# Nanobody edits against DNA polymerase III subunit beta

The target was DNA polymerase III subunit beta from an Alphaproteobacteria bacterium, possibly a single domain of it.

Target sequence: MDRDQVIRILRENAEELHAMGLAKLYLFGSIARGDAKPADVDLAFEIGGNPDFSLLTQAGAMLRIEELLGKPVDLVERDYLHPRIKNRIEAEMVEVF

Starting nanobody (numbered sequentially): DVQLVESGGGLVHPGGSLRLSCAASGRTDRIRGMGWFRQAPGKDREFVAAISRISGRTYYADSVQGRFTISRDNDKNSVYLQMNSLKPEDTAVYYCAAGFSFRYGDDEEVYDYWGRGTQVTVSS

Predicted complex (target, then binder):
Amino acid sequence: MDRDQVIRILRENAEELHAMGLAKLYLFGSIARGDAKPADVDLAFEIGGNPDFSLLTQAGAMLRIEELLGKPVDLVERDYLHPRIKNRIEAEMVEVF
Amino acid sequence: DVQLVESGGGLVHPGGSLRLSCAASGRTDRIRGMGWFRQAPGKDREFVAAISRISGRTYYADSVQGRFTISRDNDKNSVYLQMNSLKPEDTAVYYCAAGFSFRYGDDEEVYDYWGRGTQVTVSS
């Protein structure tokens, strides 16, 4: 599964993912770079100031995305990343929605 | 902020087992990854194991794969390290760590919070 396929599937389901609390979504990591052996689908997200966003909310969104893609997913919150890792991710990430 | 308290360290003979615990308290609502690192005398701190608070997926250092098992209890904000078939080279201070991401969980720079460590000594 390549970058364009991942982005297409996620965009087709964007309304549902927004409703789960993902205001912005970005693809990063090996799939975003086009590497030959991606292990997981790496996604970063932003919340739209939702005060009810929790560990369970994030777990639910991750599981739904795994179901949609048929692949293991790492889902990370962009604003809470350590600055060094945040810069690395932001240099390669591709906007999904 | 977040405080991490390790327990379960001690002295054990080679081939023995120990179970480490780490309890997190404070503002833990955004913590997504937790793990264990260790530092032997005269050596750099090294990765041991990590677990996702979201998925329960795990990573292990090659040197402990098959002997150590990391597990979690999200309701207690805790992680555990079951260490079996212990060897003298496992002797180290073991540190619990917590961060906002599981991704890159073998990199100590992912982790913003660290415990004070618990000593594990494997000796004849």

Every structure and effect on binding described here was computed, not measured.

## CDR3 and the surface around target Phe28 and Ile85

Trial 1, F102G/Y104F, greatly reduced predicted binding. In the parent, CDR3 Phe102 had grazed target Asp74, and Tyr104 had rested on target Ile85 and Ile89. The variant could not be placed reliably. Glycine may have loosened the loop, but neither edit was tested alone.

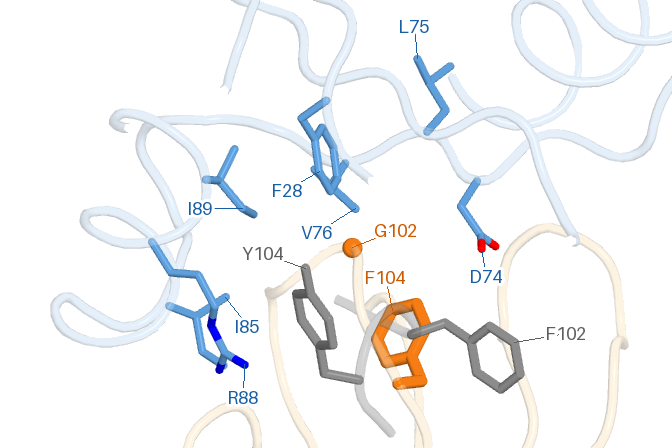
F102G/Y104F laid onto the parent's pose near target Asp74, Ile85 and Ile89, with old side chains gray, new ones orange and target residues blue. In every panel, a dashed line is a polar contact in that particular model; the description keeps to bonds found in a majority of the models.

With S55L/R103K in trial 2, predicted binding fell sharply. CDR2 Ser55 had touched target Met62, while CDR3 Arg103 had lain against target Phe28, Asp42 and Asp74, forming a salt bridge with Asp42. No dependable pose emerged to show which edit was responsible.

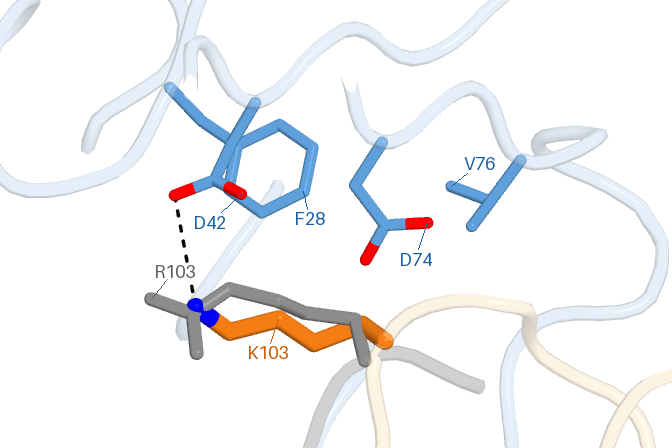
R103K beside target Phe28, Asp42 and Asp74.

Trial 3, R57S/R103L, left predicted binding essentially unchanged, and the parent was retained. CDR2 Arg57 had formed salt bridges with target Asp40 and Asp74 and a hydrogen bond to the Val73 backbone; serine made no lasting contact. Binder Leu103 lacked the Asp42 salt bridge but met target Phe28, Val76 and Ile85. This nonpolar packing may have offset the lost charge pairs.

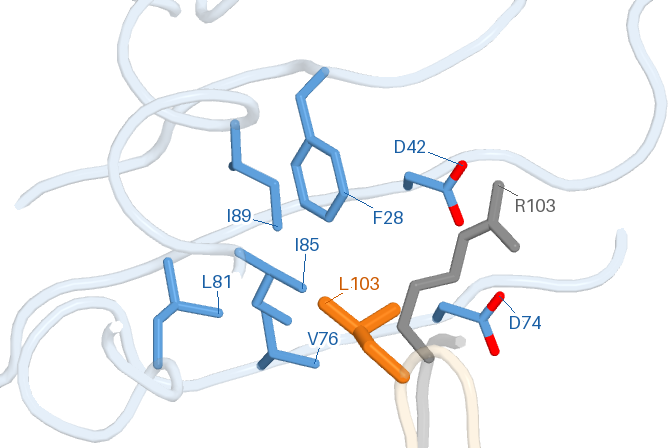
R103L among target Phe28, Asp42, Val76 and Ile85.

Y104Q reduced predicted binding in trial 4, and the variant's pose was uncertain. Glutamine is polar and has no ring, so it was probably a poorer cover for target Ile85 and Ile89 than the binder's tyrosine.

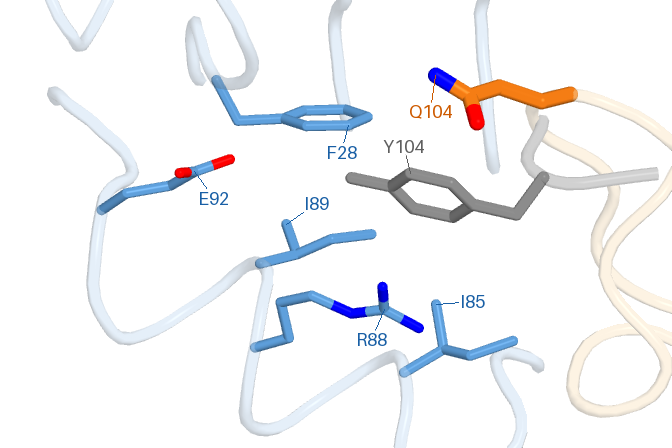
Y104Q laid onto the parent's pose near target Ile85 and Ile89.

In trial 5, S101A strongly reduced predicted binding. CDR3 Ser101 had only brushed target Val76 and Leu81, and the alanine variant had no reliable placement. Such faint contacts did not explain so large an effect.

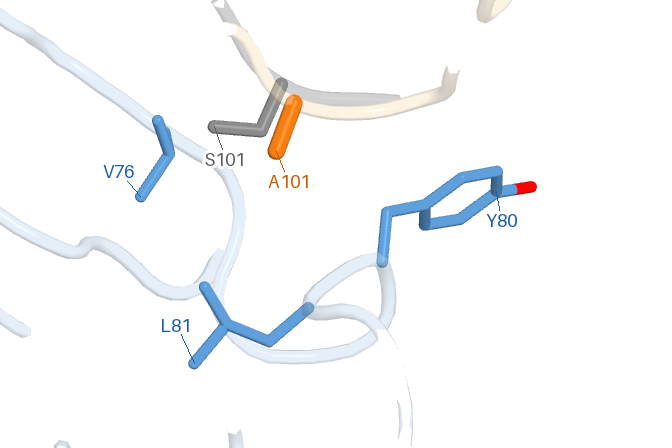
S101A near target Val76 and Leu81.

Trial 6 paired S101Y/E109S, and predicted binding was greatly reduced, with no trustworthy pose. Tyrosine may have crowded the space beside target Val76 and Leu81. Serine also removed the charge with which CDR3 Glu109 had paired with target Arg84, so either edit could have contributed.

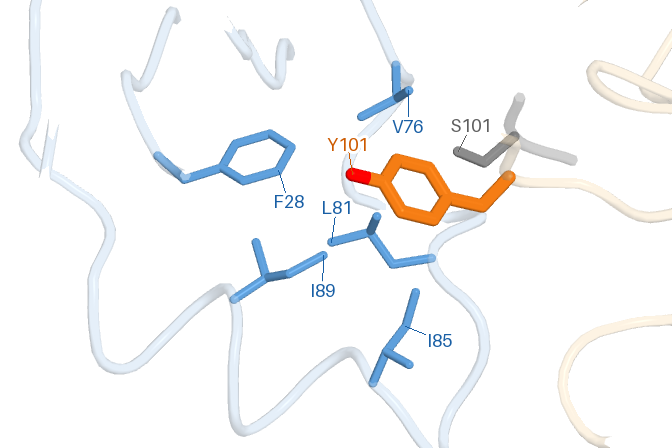
S101Y near target Val76, Leu81 and Ile85.

F100H improved predicted binding in trial 7 and was carried forward. Both the old and the new CDR3 ring leaned on target Tyr80. The smaller, more polar histidine may have suited that site, although the contacts revealed no cause for the gain.

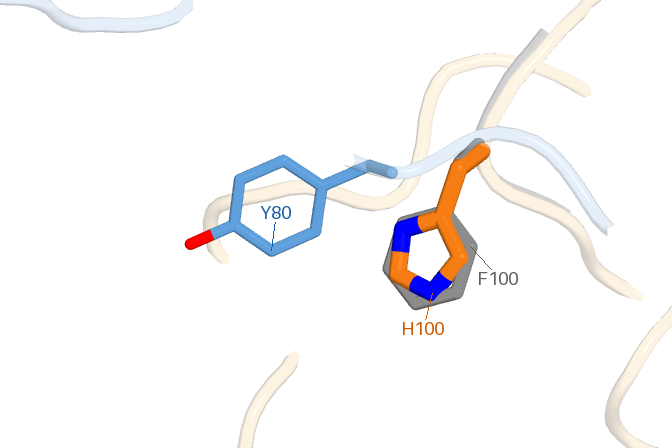
F100H against target Tyr80.

Trial 8 made R103K alone, which improved predicted binding and joined the parent. The binder's lysine kept the contact with target Phe28 and the salt bridge to Asp42, but no longer touched Asp74. Its slimmer tip may have fitted better. The result cast suspicion on S55L in trial 2, though the parents differed.

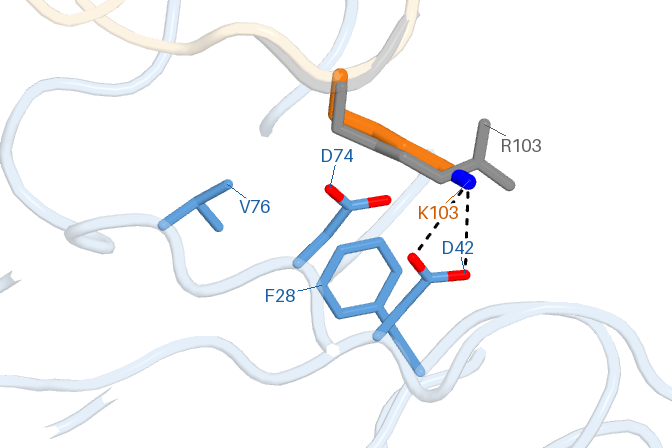
R103K between target Phe28, Asp42 and Asp74.

## The helix bearing target Leu55 and Gln58

R32Y, in trial 9, greatly reduced predicted binding. Like the arginine, CDR1 Tyr32 lay against target Leu55 and Gln58 and hydrogen-bonded to Gln58, and it added a bond to target Glu77. Binder Asp29 and Arg30 also gained hydrogen bonds, while framework Asn74 left target Leu55. The extra bonds evidently did not compensate, perhaps because arginine's charge or flexibility mattered more.

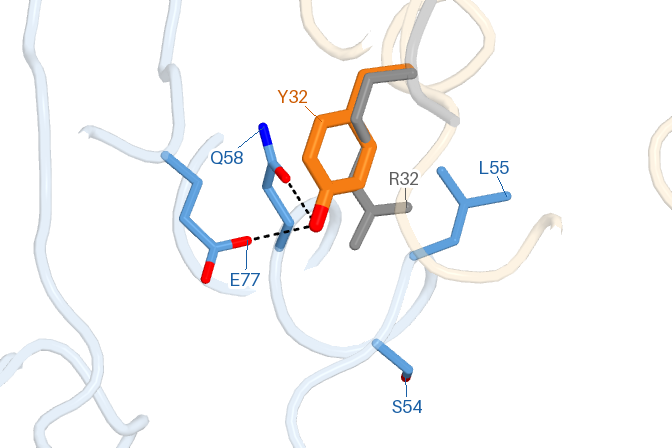
R32Y beside target Leu55, Gln58 and Glu77.

Predicted binding dropped steeply with R53H/V110I in trial 10. CDR2 His53 still touched target Leu55, and CDR3 Ile110 still touched target Ile85. Binder Arg30 gained a hydrogen bond to target Tyr80, and binder Asn74 lost target Leu55. These modest shifts left the size of the loss unexplained.

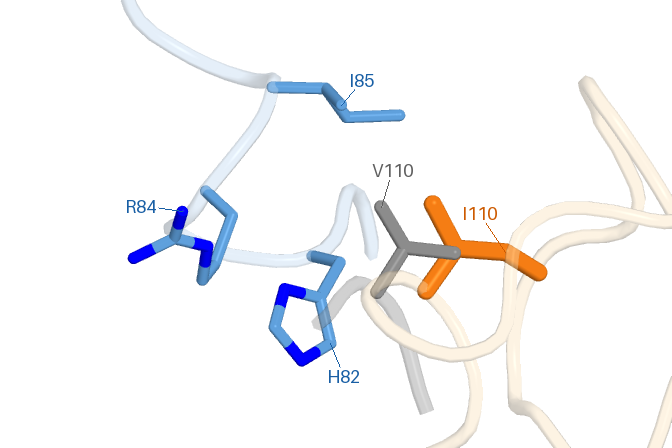
V110I near target His82, Arg84 and Ile85.

Trial 11, I54Q/R57M, greatly reduced predicted binding and yielded no credible pose. CDR2 Ile54 had covered target Leu55, Gln58, Ala59 and Met62, a mostly nonpolar patch that probably disfavored glutamine. Methionine could not reproduce binder Arg57's bonds to target Asp74 and the Val73 backbone.

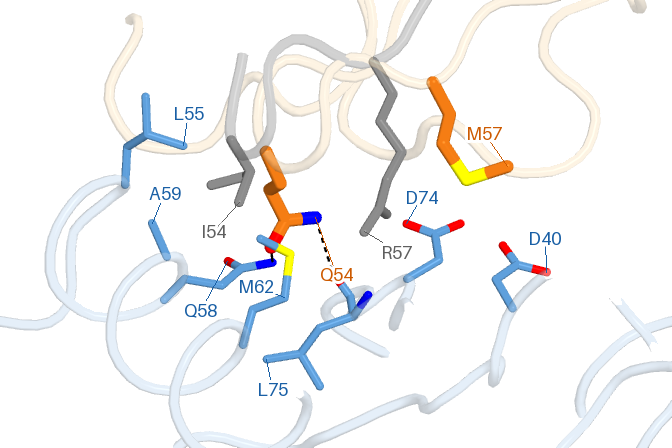
I54Q/R57M near target Asp40, Leu55, Met62 and Asp74.

In trial 12, R32I reduced predicted binding. The binder's isoleucine touched target Gln58 but lost the hydrogen bond to it and the contact with target Leu55, which framework Asn74 also lost. Together with R32Y, this suggested a preference for a long, positively charged side chain.

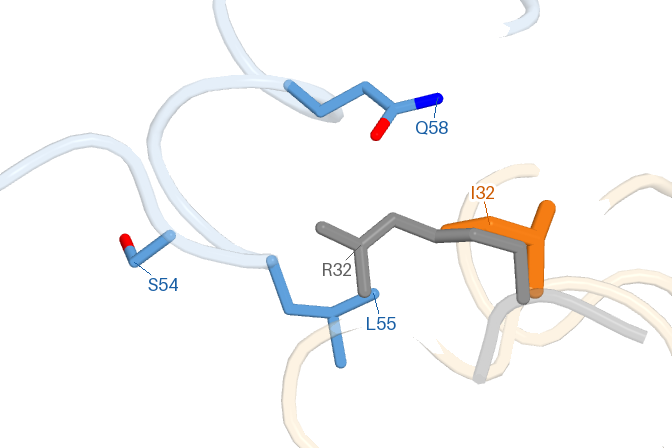
R32I near target Leu55 and Gln58.

## CDR3 along target Asp42, Ile85 and Arg88

K103V/V110M strongly reduced predicted binding in trial 13. Binder Val103 touched target Phe28 and Val76 but gave up the Asp42 salt bridge, while binder Met110 stayed on target Ile85. Valine may have been too short to compensate as leucine apparently had in trial 3, but the methionine could also have been costly.

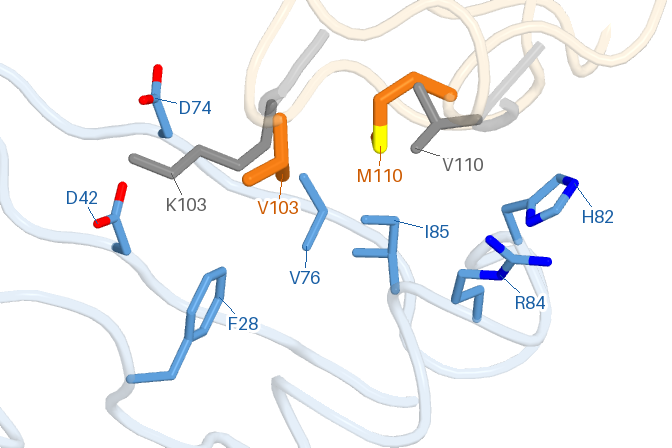
K103V/V110M near target Phe28, Asp42, Val76 and Ile85.

Trial 14, F102L/D107L, reduced predicted binding. Binder Leu102 lost phenylalanine's faint contact with target Asp74, and binder Leu107, like the aspartate, only skimmed target Arg88. Removing a negative charge near that arginine may have hurt, as may losing the ring within the loop.

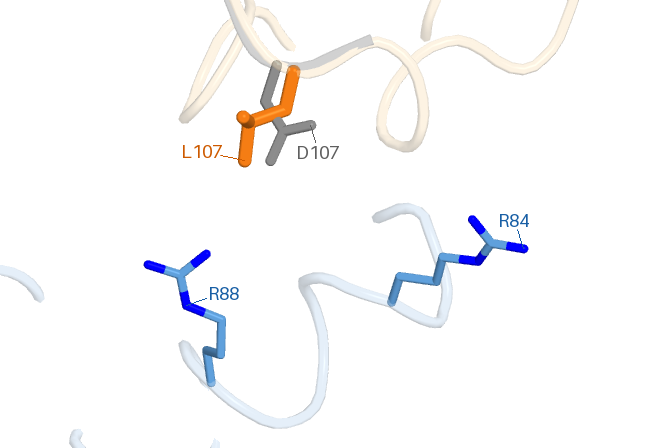
D107L near target Arg84 and Arg88.

## CDR2 at target Met62 and CDR3 at target Val76 and Arg88

With I54L/S101A in trial 15, predicted binding improved, and both edits were kept. Binder Leu54 covered the same patch as isoleucine, from target Leu55 to Met62. Binder Ala101 sat on target Val76, as serine did in this parent, and binder Arg57 lost its bridge to target Asp74. Leucine may have fitted the helix better, but S101A had been harmful alone in an earlier parent, and the credit could not be assigned.

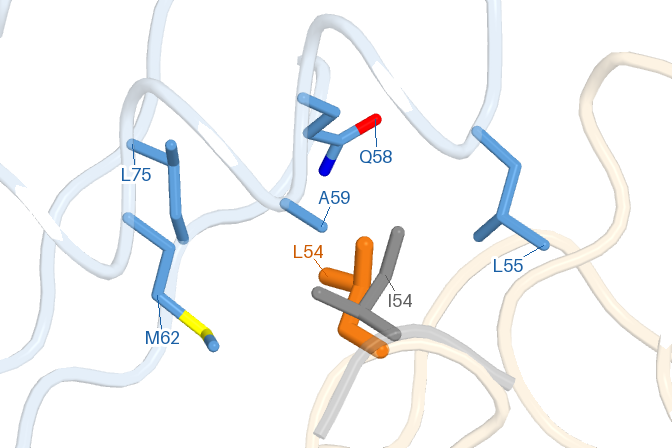
I54L against target Leu55, Gln58, Ala59 and Met62.

Trial 16 introduced L54T/R57L, which greatly reduced predicted binding and left the pose unresolved. Threonine offered the target helix less nonpolar surface, and leucine could not replace binder Arg57's bonds to target Asp40 and the Val73 backbone. As in trial 11, both CDR2 positions changed together.

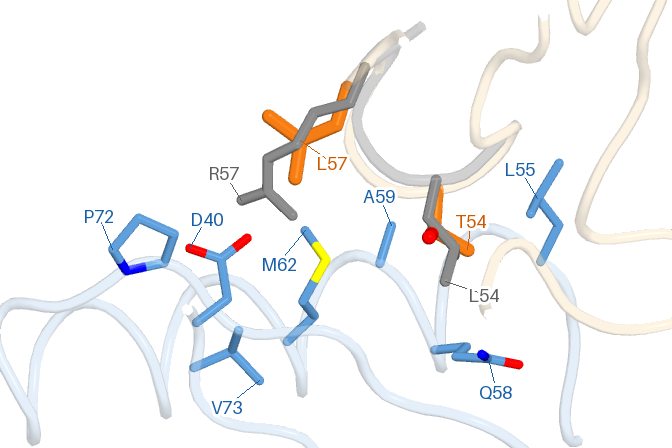
L54T/R57L near target Asp40, Leu55, Met62 and Val73.

S55N/D107E improved predicted binding in trial 17 and produced a new parent. Binder Asn55 maintained serine's contact with target Met62. Binder Asp107 had merely grazed target Ile85, whereas the longer glutamate formed a salt bridge with target Arg88. Binder Arg57 also regained target Asp74, and Glu109 reached target Ile85. The new bridge was a plausible contributor, though neither edit was isolated.

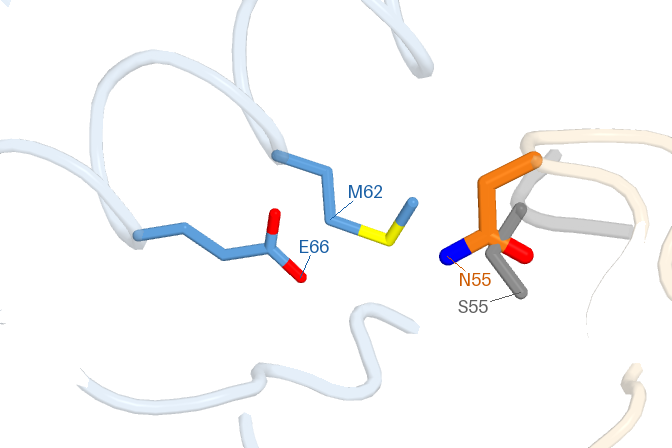
S55N beside target Met62 and Glu66.

In trial 18, N55G greatly reduced predicted binding. The binder's glycine had no side chain to set against target Met62 and made no persistent contact. Lost packing, a more flexible CDR2 or both probably accounted for the decline.

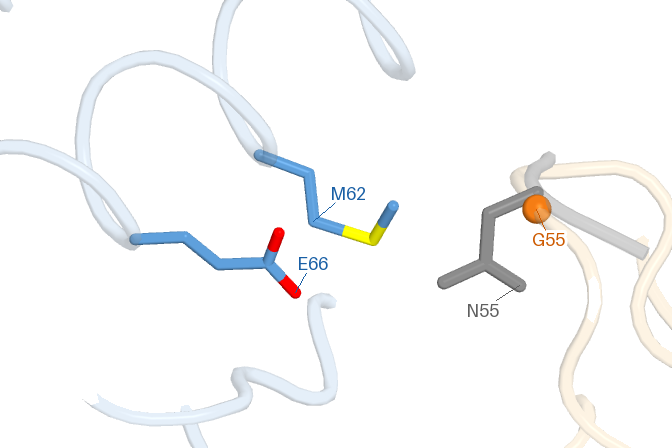
N55G beside target Met62 and Glu66.

Predicted binding was about unchanged by Y104F/D112G in trial 19, and neither edit was adopted. Binder Phe104 kept tyrosine's contacts with target Ile85, Arg88 and Ile89 and added Phe28. Binder Gly112 lost aspartate's light touch on target Tyr80 and His82. The tyrosine hydroxyl thus seemed dispensable, pointing tentatively to F102G in trial 1.

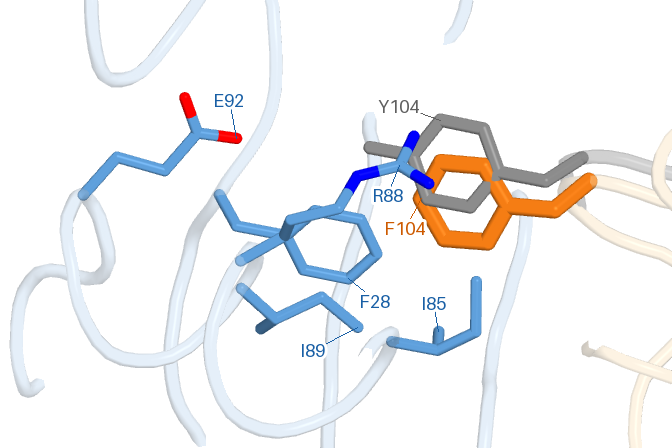
Y104F among target Phe28, Ile85, Arg88 and Ile89.

## The interface as a whole

The best design came from trial 17 and carried I54L/S55N/F100H/S101A/R103K/D107E. Its predicted binding was greatly improved over the start, and its interface was modelled with confidence.

Final sequence: DVQLVESGGGLVHPGGSLRLSCAASGRTDRIRGMGWFRQAPGKDREFVAAISRLNGRTYYADSVQGRFTISRDNDKNSVYLQMNSLKPEDTAVYYCAAGHAFKYGDEEEVYDYWGRGTQVTVSS

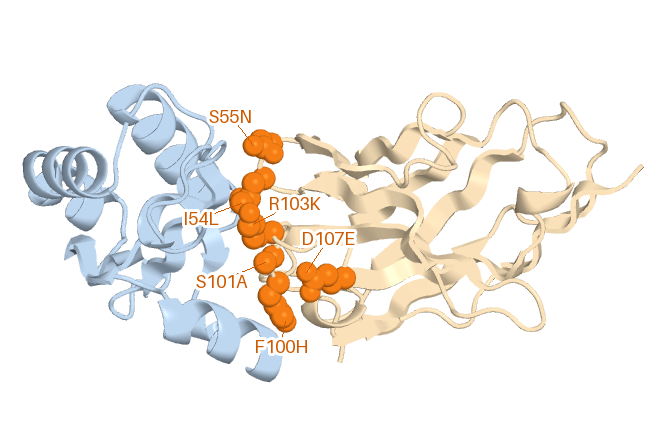
The final complex, with the target pale blue, the binder pale orange and side chains that differ from the start as orange spheres.

On the target helix from Leu55 to Met62, the predictions favored arginine at binder position 32, leucine or isoleucine at 54, and a small polar side chain such as asparagine at 55. In CDR3, they favored histidine at 100 against target Tyr80, a small residue at 101 beside target Val76, and an aromatic ring at 104 over target Ile85 and Ile89.

Charge pairs completed the preferred interface. Binder Arg30 faced target Glu77, binder Arg57 faced target Asp40 and Asp74, and binder Glu107 and Glu109 faced target Arg88 and Arg84, respectively. Lysine was favored at binder position 103 beside target Asp42, although leucine was tolerated there in combination with R57S.

The predictions argued against tyrosine or isoleucine at binder position 32, glycine at 55 and glutamine at 104. Polar residues at 54, replacement of Phe102 and larger side chains at 110 were also disfavored, but only on evidence from paired edits.